User: What surface does this 67-residue minibinder cover on its target, the amidase AmpD from Citrobacter freundii?

Target: MLLDEGWLAEARRVPSPHYDCRPDDENPSLLVVHNISLPPGEFGGPWIDALFTGTIDPNAHPYFAGIAHLRVSAHCLIRRDGEIVQYVPFDKRAWHAGVSSYQGRERCNDFSIGIELEGTDTLAYTDAQYQQLAAVTNALITRYPAIANNMTGHCNIAPERKTDPGPSFDWARFRALVTPSSHKEMT

Starting binder: SLEAYLEAKIFYYSQLVSLYENAYVNIGEEERPSAEDRGYYRRYARKLEEFRREYRKYMRLLRELRQ

This is the structural model for those sequences.
């Protein structure tokens, strides 16, 4: 998986206006995993792309009337089938973390990359989602090495207010896919 | 089932809290917000607290069900 000027070559590009510059053009050093489904618990529609680009029809579902005016985004979405969608180039600041802190540093949007998994807190994520999240993350670590030791969930940077990616996300499985074993090469 | 219903309500409101908190932070970061923008921030904060209250309510009900 390759990066081209902050964009994944293998992602479907859906450019969002919901971004700005990182302070001092700082390189991102933290990966934050989220979940999302629109409508809640439903998958496959165009609504996440529409929300993150500010084009969601407020009348298409009762849930959307209350969120259509919100200026929010993530860098990427990984759909149930593993399709990767990218909204914001990685060197730009997406608006995904909210009021947040990581290892004593606030304003996690300033230095993080936000990746959304299409899902819920209680439904298992798909094999394709784990494989593609790991592939994207490995590409990000190659470009931004600090991410290798700084991967977390939205719930961990905004505890008690956020739940995603939920107890259904298998962190051990994900980390094993990102950290290939160099031990086997030595033996 | 009642458990599945409560889990769905919890997710419904946790996602609203997340989306509003993200948007609220961005709005509040403007260097010199107008009086109109400040009123807008207050209305967002009120809705955010409403959604947090609903989230906490359903979390409590689920916890009680699972006892």
């Amino acid at each position: 998986m390759l990066l081209d000027e902050g964009w994944l070559a293998e992602a479907r590009r859906v450019p969002s206006p919901h971004y700005d510059c990182r302070p001092d053009d700082e390189n991102p050093s933290l990966l934050v995993v989220h979940n999302i489904s629109l409508p809640p618990g439903e998958f496959g529609g165009p609504w996440i792309d529409a929300l993150f680009t500010g084009t969601i029809d407020p009348n298409a579902h009762p849930y959307f009337a209350g969120i259509a005016h919100l200026r929010v985004s993530a860098h990427c979405l990984i759909r149930r089938d593993g399709e990767i969608v990218q909204y914001v180039p990685f060197d730009k600041r997406a608006w995904h973390a909210g009021v947040s802190s990581y290892q004593g540093r606030e304003r996690c949007n300033d230095f993080s990359i936000g990746i959304e998994l299409e899902g819920t807190d209680t439904l298992a994520y798909t094999d394709a989602q784990y494989q593609q999240l790991a592939a994207v993350t490995n590409a990000l670590i190659t470009r931004y090495p600090a991410i290798a030791n700084n991967m977390t969930g939205h719930c961990n940077i905004a505890p008690e207010r956020k739940t995603d990616p939920g107890p259904s996300f298998d962190w051990a499985r994900f980390r094993a896919l990102v950290t290939p074993s160099s031990h086997k090469e030595m033996t | 089932s009642l458990e599945a219903y409560l889990e769905a309500k919890i997710f419904y409101y946790s996602q609203l809290v997340s989306l509003y908190e993200n948007a609220y932070v961005n709005i509040g970061e403007e260097e010199r917000p107008s009086a109109e923008d400040r009123g807008y921030y207050r209305r967002y904060a009120r809705k955010l607290e409403e959604f947090r209250r609903e989230y906490r309510k359903y979390m409590r009900l689920l916890r009680e069900l699972r006892q």

Advisor: Mostly loops. Its first helix runs past a hydrophobic patch (target L51, Y63, I67), exposed backbone (H96 to V99) and a basic stretch (R161, K162), with the second helix alongside. All structures and outcomes here reflect a computational model's reading of the interface, and none is measured.

User: What about the binder substitutions S18Q and V25Y? S18 rests against target K162, and V25 against G98 and V99.

Advisor: This variant scores far below the start, which remains the working design. Q18 hydrogen-bonds to K162 and Y25 keeps valine's partners, but the binder shifts. A bulky ring may fit poorly against that loop, though either substitution could be responsible.

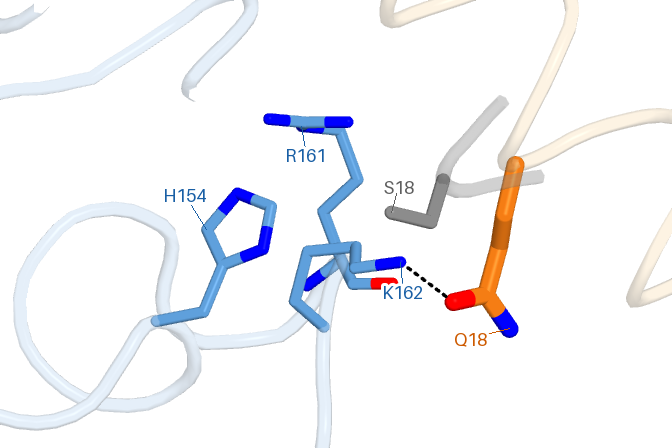
S18Q, with the old side chain gray, the new one orange, and target H154, R161 and K162 blue. Here and below, any dashes link polar atoms that lie close in one sampled model; some don't hold up in repeat predictions, and the text doesn't count them.

User: And L19Y with N26M? L19 contacts target L51 and I67, while N26 meets W95.

Advisor: The pair is predicted to be deleterious. M26 stays on W95 and Y19 adds target I36, L38 and Y63, but binder Q15 loses its hydrogen bonds to S37 and Y63. The hydrophobic patch may accommodate a hydroxyl poorly.

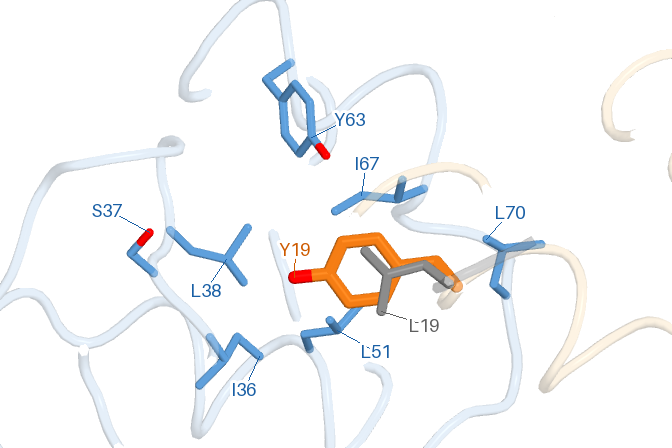
L19Y among target I36, L38, L51, Y63 and I67.

User: V17 grazes target R161, and binder R52 puts a like charge near it. How do V17I and R52Y fare?

Advisor: They come out behind in the prediction. Y52 lies against R161, while I17 makes little contact. Binder E21 loses its packing on R161, and Y12 and Q15 their hydrogen bonds to target Y63, possibly outweighing any relief from repulsion.

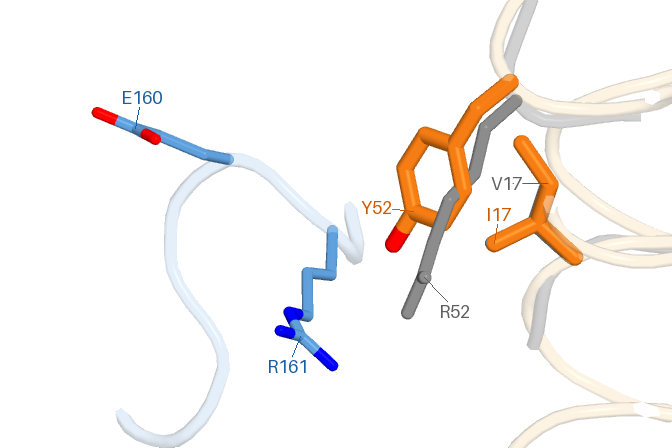
R52Y and V17I beside target E160 and R161.

User: What of L19F with Y40K? L19 sits on target L51 and I67, and Y40 brushes H69.

Advisor: This variant scores above the start and becomes the working design. F19 additionally reaches target I36 and L38, and K40 has no lasting contact. A nonpolar ring plausibly fills the patch better, although its effect is not isolated.

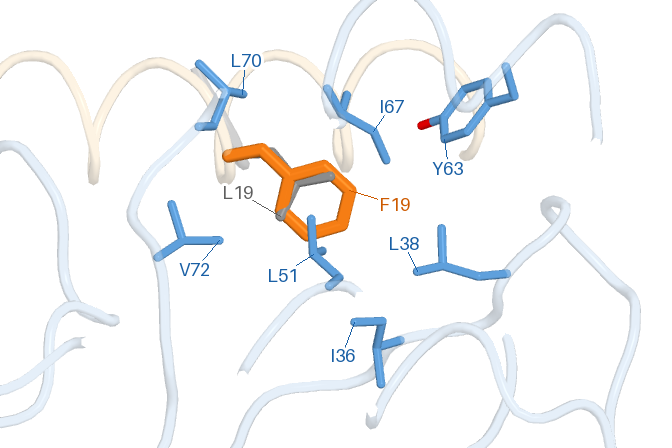
L19F among target I36, L38, L51 and I67.

User: How about Y12M and Q15L? Y12 touches target P40 and Y63, and Q15 hydrogen-bonds to Y63 and the S37 backbone.

Advisor: They are predicted to be neutral, so the working design stands. M12 keeps the same partners, and L15 meets target I36 and P40. Hydrophobic contact may compensate for the lost bonds.

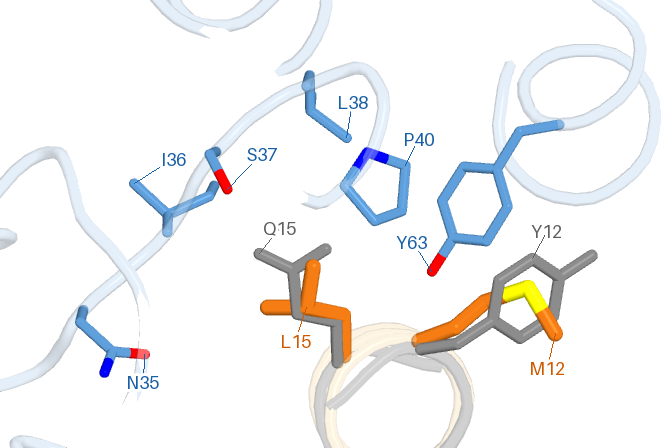
Q15L and Y12M near target I36, S37, P40 and Y63.

User: And Y20N with N22V? Y20 covers target G66 and L70, while N22 hydrogen-bonds to the backbone of H96, A97 and G98.

Advisor: The variant scores about level and is set aside. N20 preserves a hydrogen bond to the G66 backbone. V22 gives up its bonds but nestles against target V72 and W95 to A97, perhaps a fair exchange.

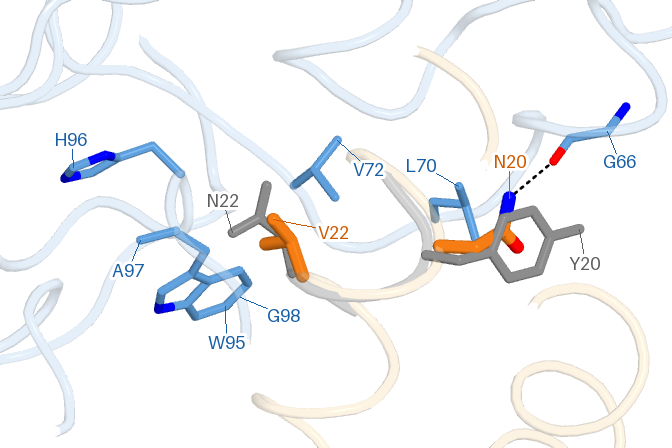
N22V and Y20N with target G66, L70, V72 and W95 to G98.

User: F11 leans on target P40 and T120. What if F11Y accompanies N22S, shortening that backbone-bonding residue?

Advisor: The computed result is much the same, and neither is kept. Y11 adds hydrogen bonds to target N35, S37 and G119, while S22 bonds only to H96. Gains and losses may cancel.

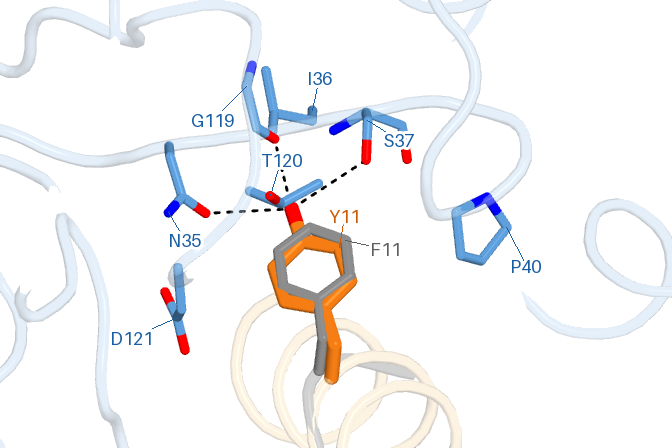
F11Y near target N35, S37, P40, G119 and T120.

User: What about Y12I, at target P40 and Y63, with Y20W, at G66 and L70?

Advisor: Together they are computed to be slightly unfavorable. I12 retains its contacts. W20 lies on target H69 and L70 without the G66 backbone bond, which may explain the small cost.

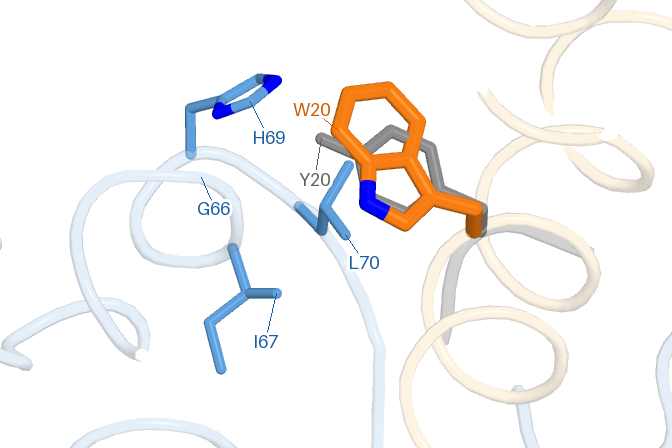
Y20W beside target G66, I67, H69 and L70.

User: And N22S with K40Y? N22 bonds to the target's H96 loop, and K40 has no stable partner.

Advisor: This variant scores below the working design. S22 keeps only its H96 bond, Y40 skims target R71, and binder E21 loses V99. A looser hold on that loop could be the cause.

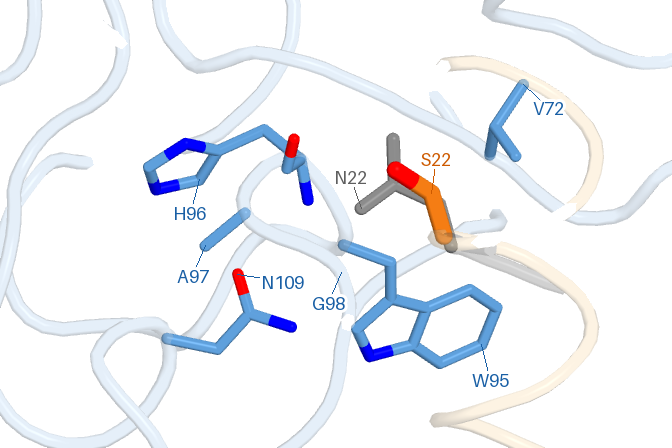
N22S facing target V72 and W95 to G98.

User: Suppose N22S comes with N26R and Y55F, where N26 touches target W95 and Y55 touches T163?

Advisor: The trio is predicted to stabilize the complex and becomes the working design. S22 bonds to the H96 backbone, R26 stays on W95 despite nearby target R71, and F55 spreads across R161, K162 and T163. That broader packing may help, but no substitution earns the credit alone.

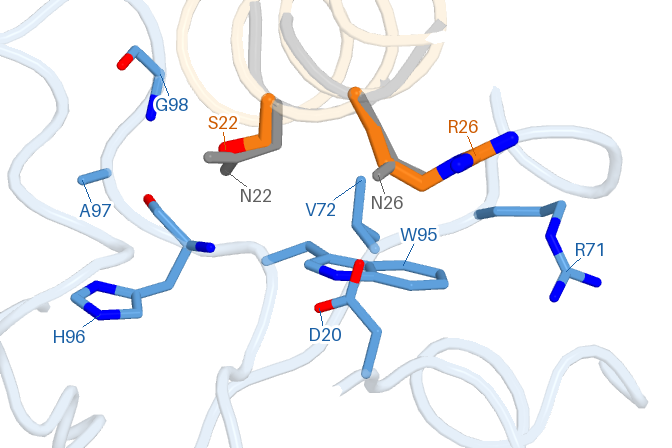
N22S and N26R near target R71, W95 and H96.

User: What do F19L, S22N and K57R do? F19 fills the hydrophobic patch, S22 bonds to target H96, and K57 lacks a regular partner.

Advisor: They come out even in the prediction and are not adopted. L19 loses target I36 and L38, N22 gains V72, W95 and G98, and R57 stays free. The two reversions may offset each other.

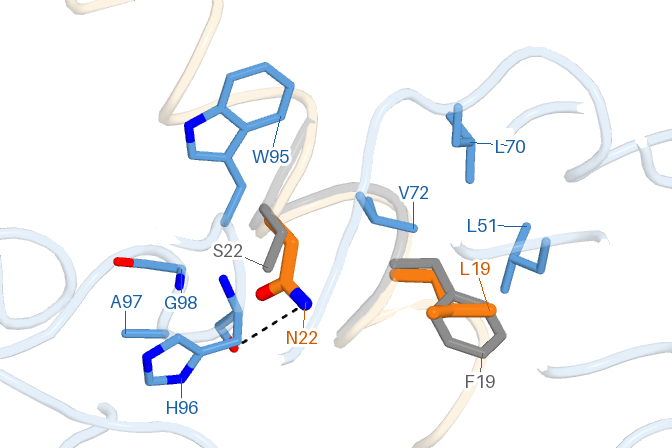
S22N and F19L with target L51, V72, W95, H96 and G98.

User: And S18Q with R52Y? S18 now lightly touches target H154, K162 and D164, and R52 just reaches V99.

Advisor: The predicted effect is neutral, leaving the working design unchanged. Q18 hydrogen-bonds to target H34 and E116, and Y52 rests on R161. Burying polar groups may cost what the bonds return. Tolerance of Q18 here casts suspicion on V25Y in the earlier pairing.

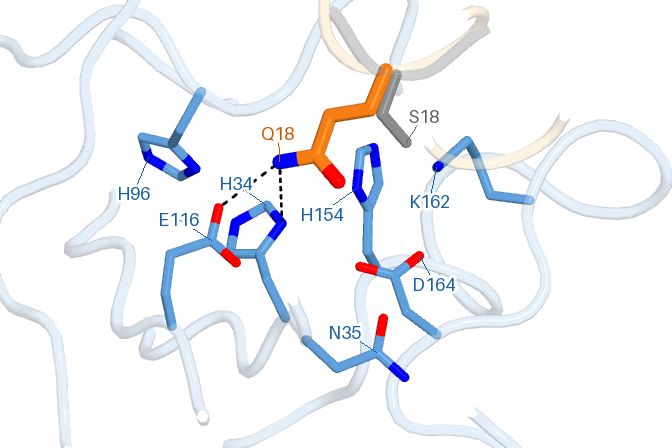
S18Q among target H34, E116, H154 and K162.

User: How about V17I and S18G? Both old residues only brush target K162, with S18 also near H154 and D164.

Advisor: This variant comes out slightly ahead in the prediction and is carried forward. I17 packs against target R161 and K162, G18 makes little contact, and binder S14 engages T163. Since V17I gave no evident benefit alongside R52Y, glycine may be letting the helix settle closer.

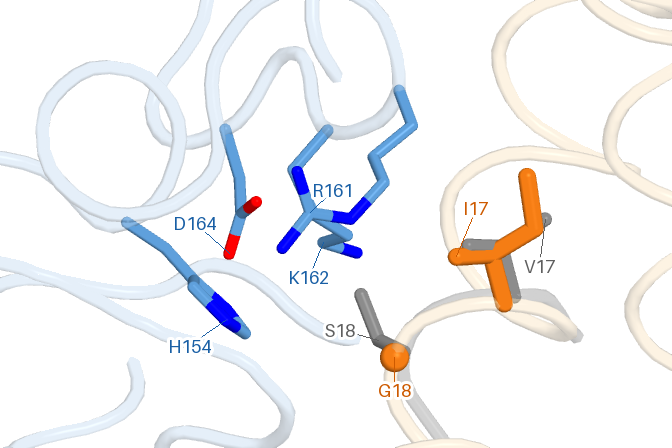
S18G and V17I beside target H154, R161, K162 and D164.

User: What about F11S, A23E and R52Q? F11 contacts target P40 and T120, A23 meets L70, and R52 is near R161.

Advisor: They score on a par with the working design, which stays. S11 hydrogen-bonds to target D121, E23 bonds to the R71 backbone, and Q52 lies on R161. These contacts may make up for the missing ring.

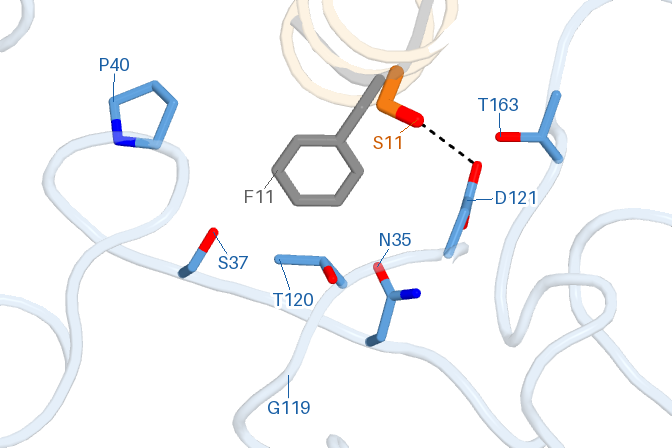
F11S near target P40, T120 and D121.

User: And Y20Q, V25N and Y44M? Y20 covers target G66 and L70, V25 covers G98 and V99, and Y44 covers H69 and L70.

Advisor: They are predicted to destabilize the complex greatly. Q20 keeps the G66 bond, N25 bonds to the G98 backbone but loses V99, and M44 scarcely reaches L70. Thinner packing on both loops is a likely reason.

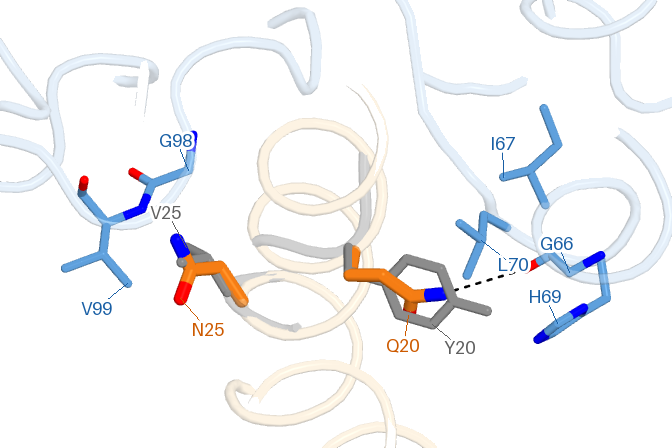
Y20Q and V25N with target G66, L70, G98 and V99.

User: S14 hydrogen-bonds to target K162 and T163, and R26 sits on W95 near R71. What of S14D with R26I?

Advisor: The pair is computed to be neutral and is left out. D14 forms a salt bridge with K162 but approaches target D121 and D164, so attraction and repulsion may balance. I26 keeps W95 without the like charge.

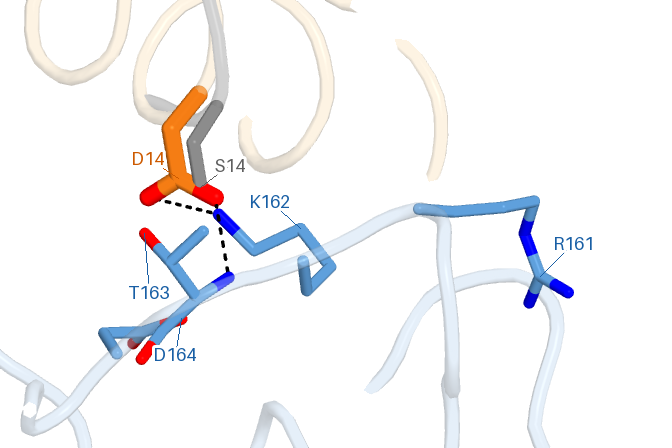
S14D beside target R161, K162, T163 and D164.

User: Which design is best overall?

Advisor: The one carrying V17I, S18G, L19F, N22S, N26R, Y40K and Y55F. It scores far above the start, with a confidently predicted interface.

Final binder: SLEAYLEAKIFYYSQLIGFYESAYVRIGEEERPSAEDRGKYRRYARKLEEFRREFRKYMRLLRELRQ

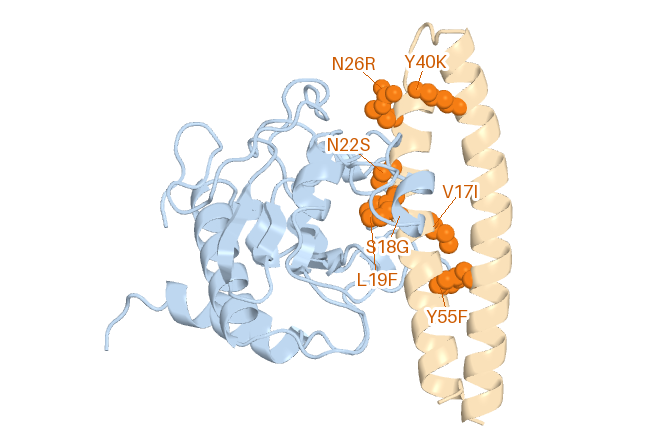
The final complex, with the target pale blue, the binder pale orange and the side chains that differ from the start as orange spheres.

User: What does this target want from a binder?

Advisor: The predictions favor a first helix with close nonpolar packing, though grouped substitutions make each preference an inference. That suggests phenylalanine at binder position 19 for target I36, L38, L51 and I67, and compact valine at 25 for G98 and V99. Tyrosines at 20 and 44 cover target L70. Binder I17, next to a tiny residue at 18, joins F55 against the R161 stretch.

Among polar binder residues, S14 bonds to target T163, E21 pairs with R161, and serine or asparagine at 22 meets the H96 backbone. Positions 11, 12, 15 and 26 appear more tolerant, and extra hydrogen bonds do not reliably help. The predictions disfavor variants with tyrosine at 19, with a bulky or polar residue at 25, or with both rings removed from 20 and 44.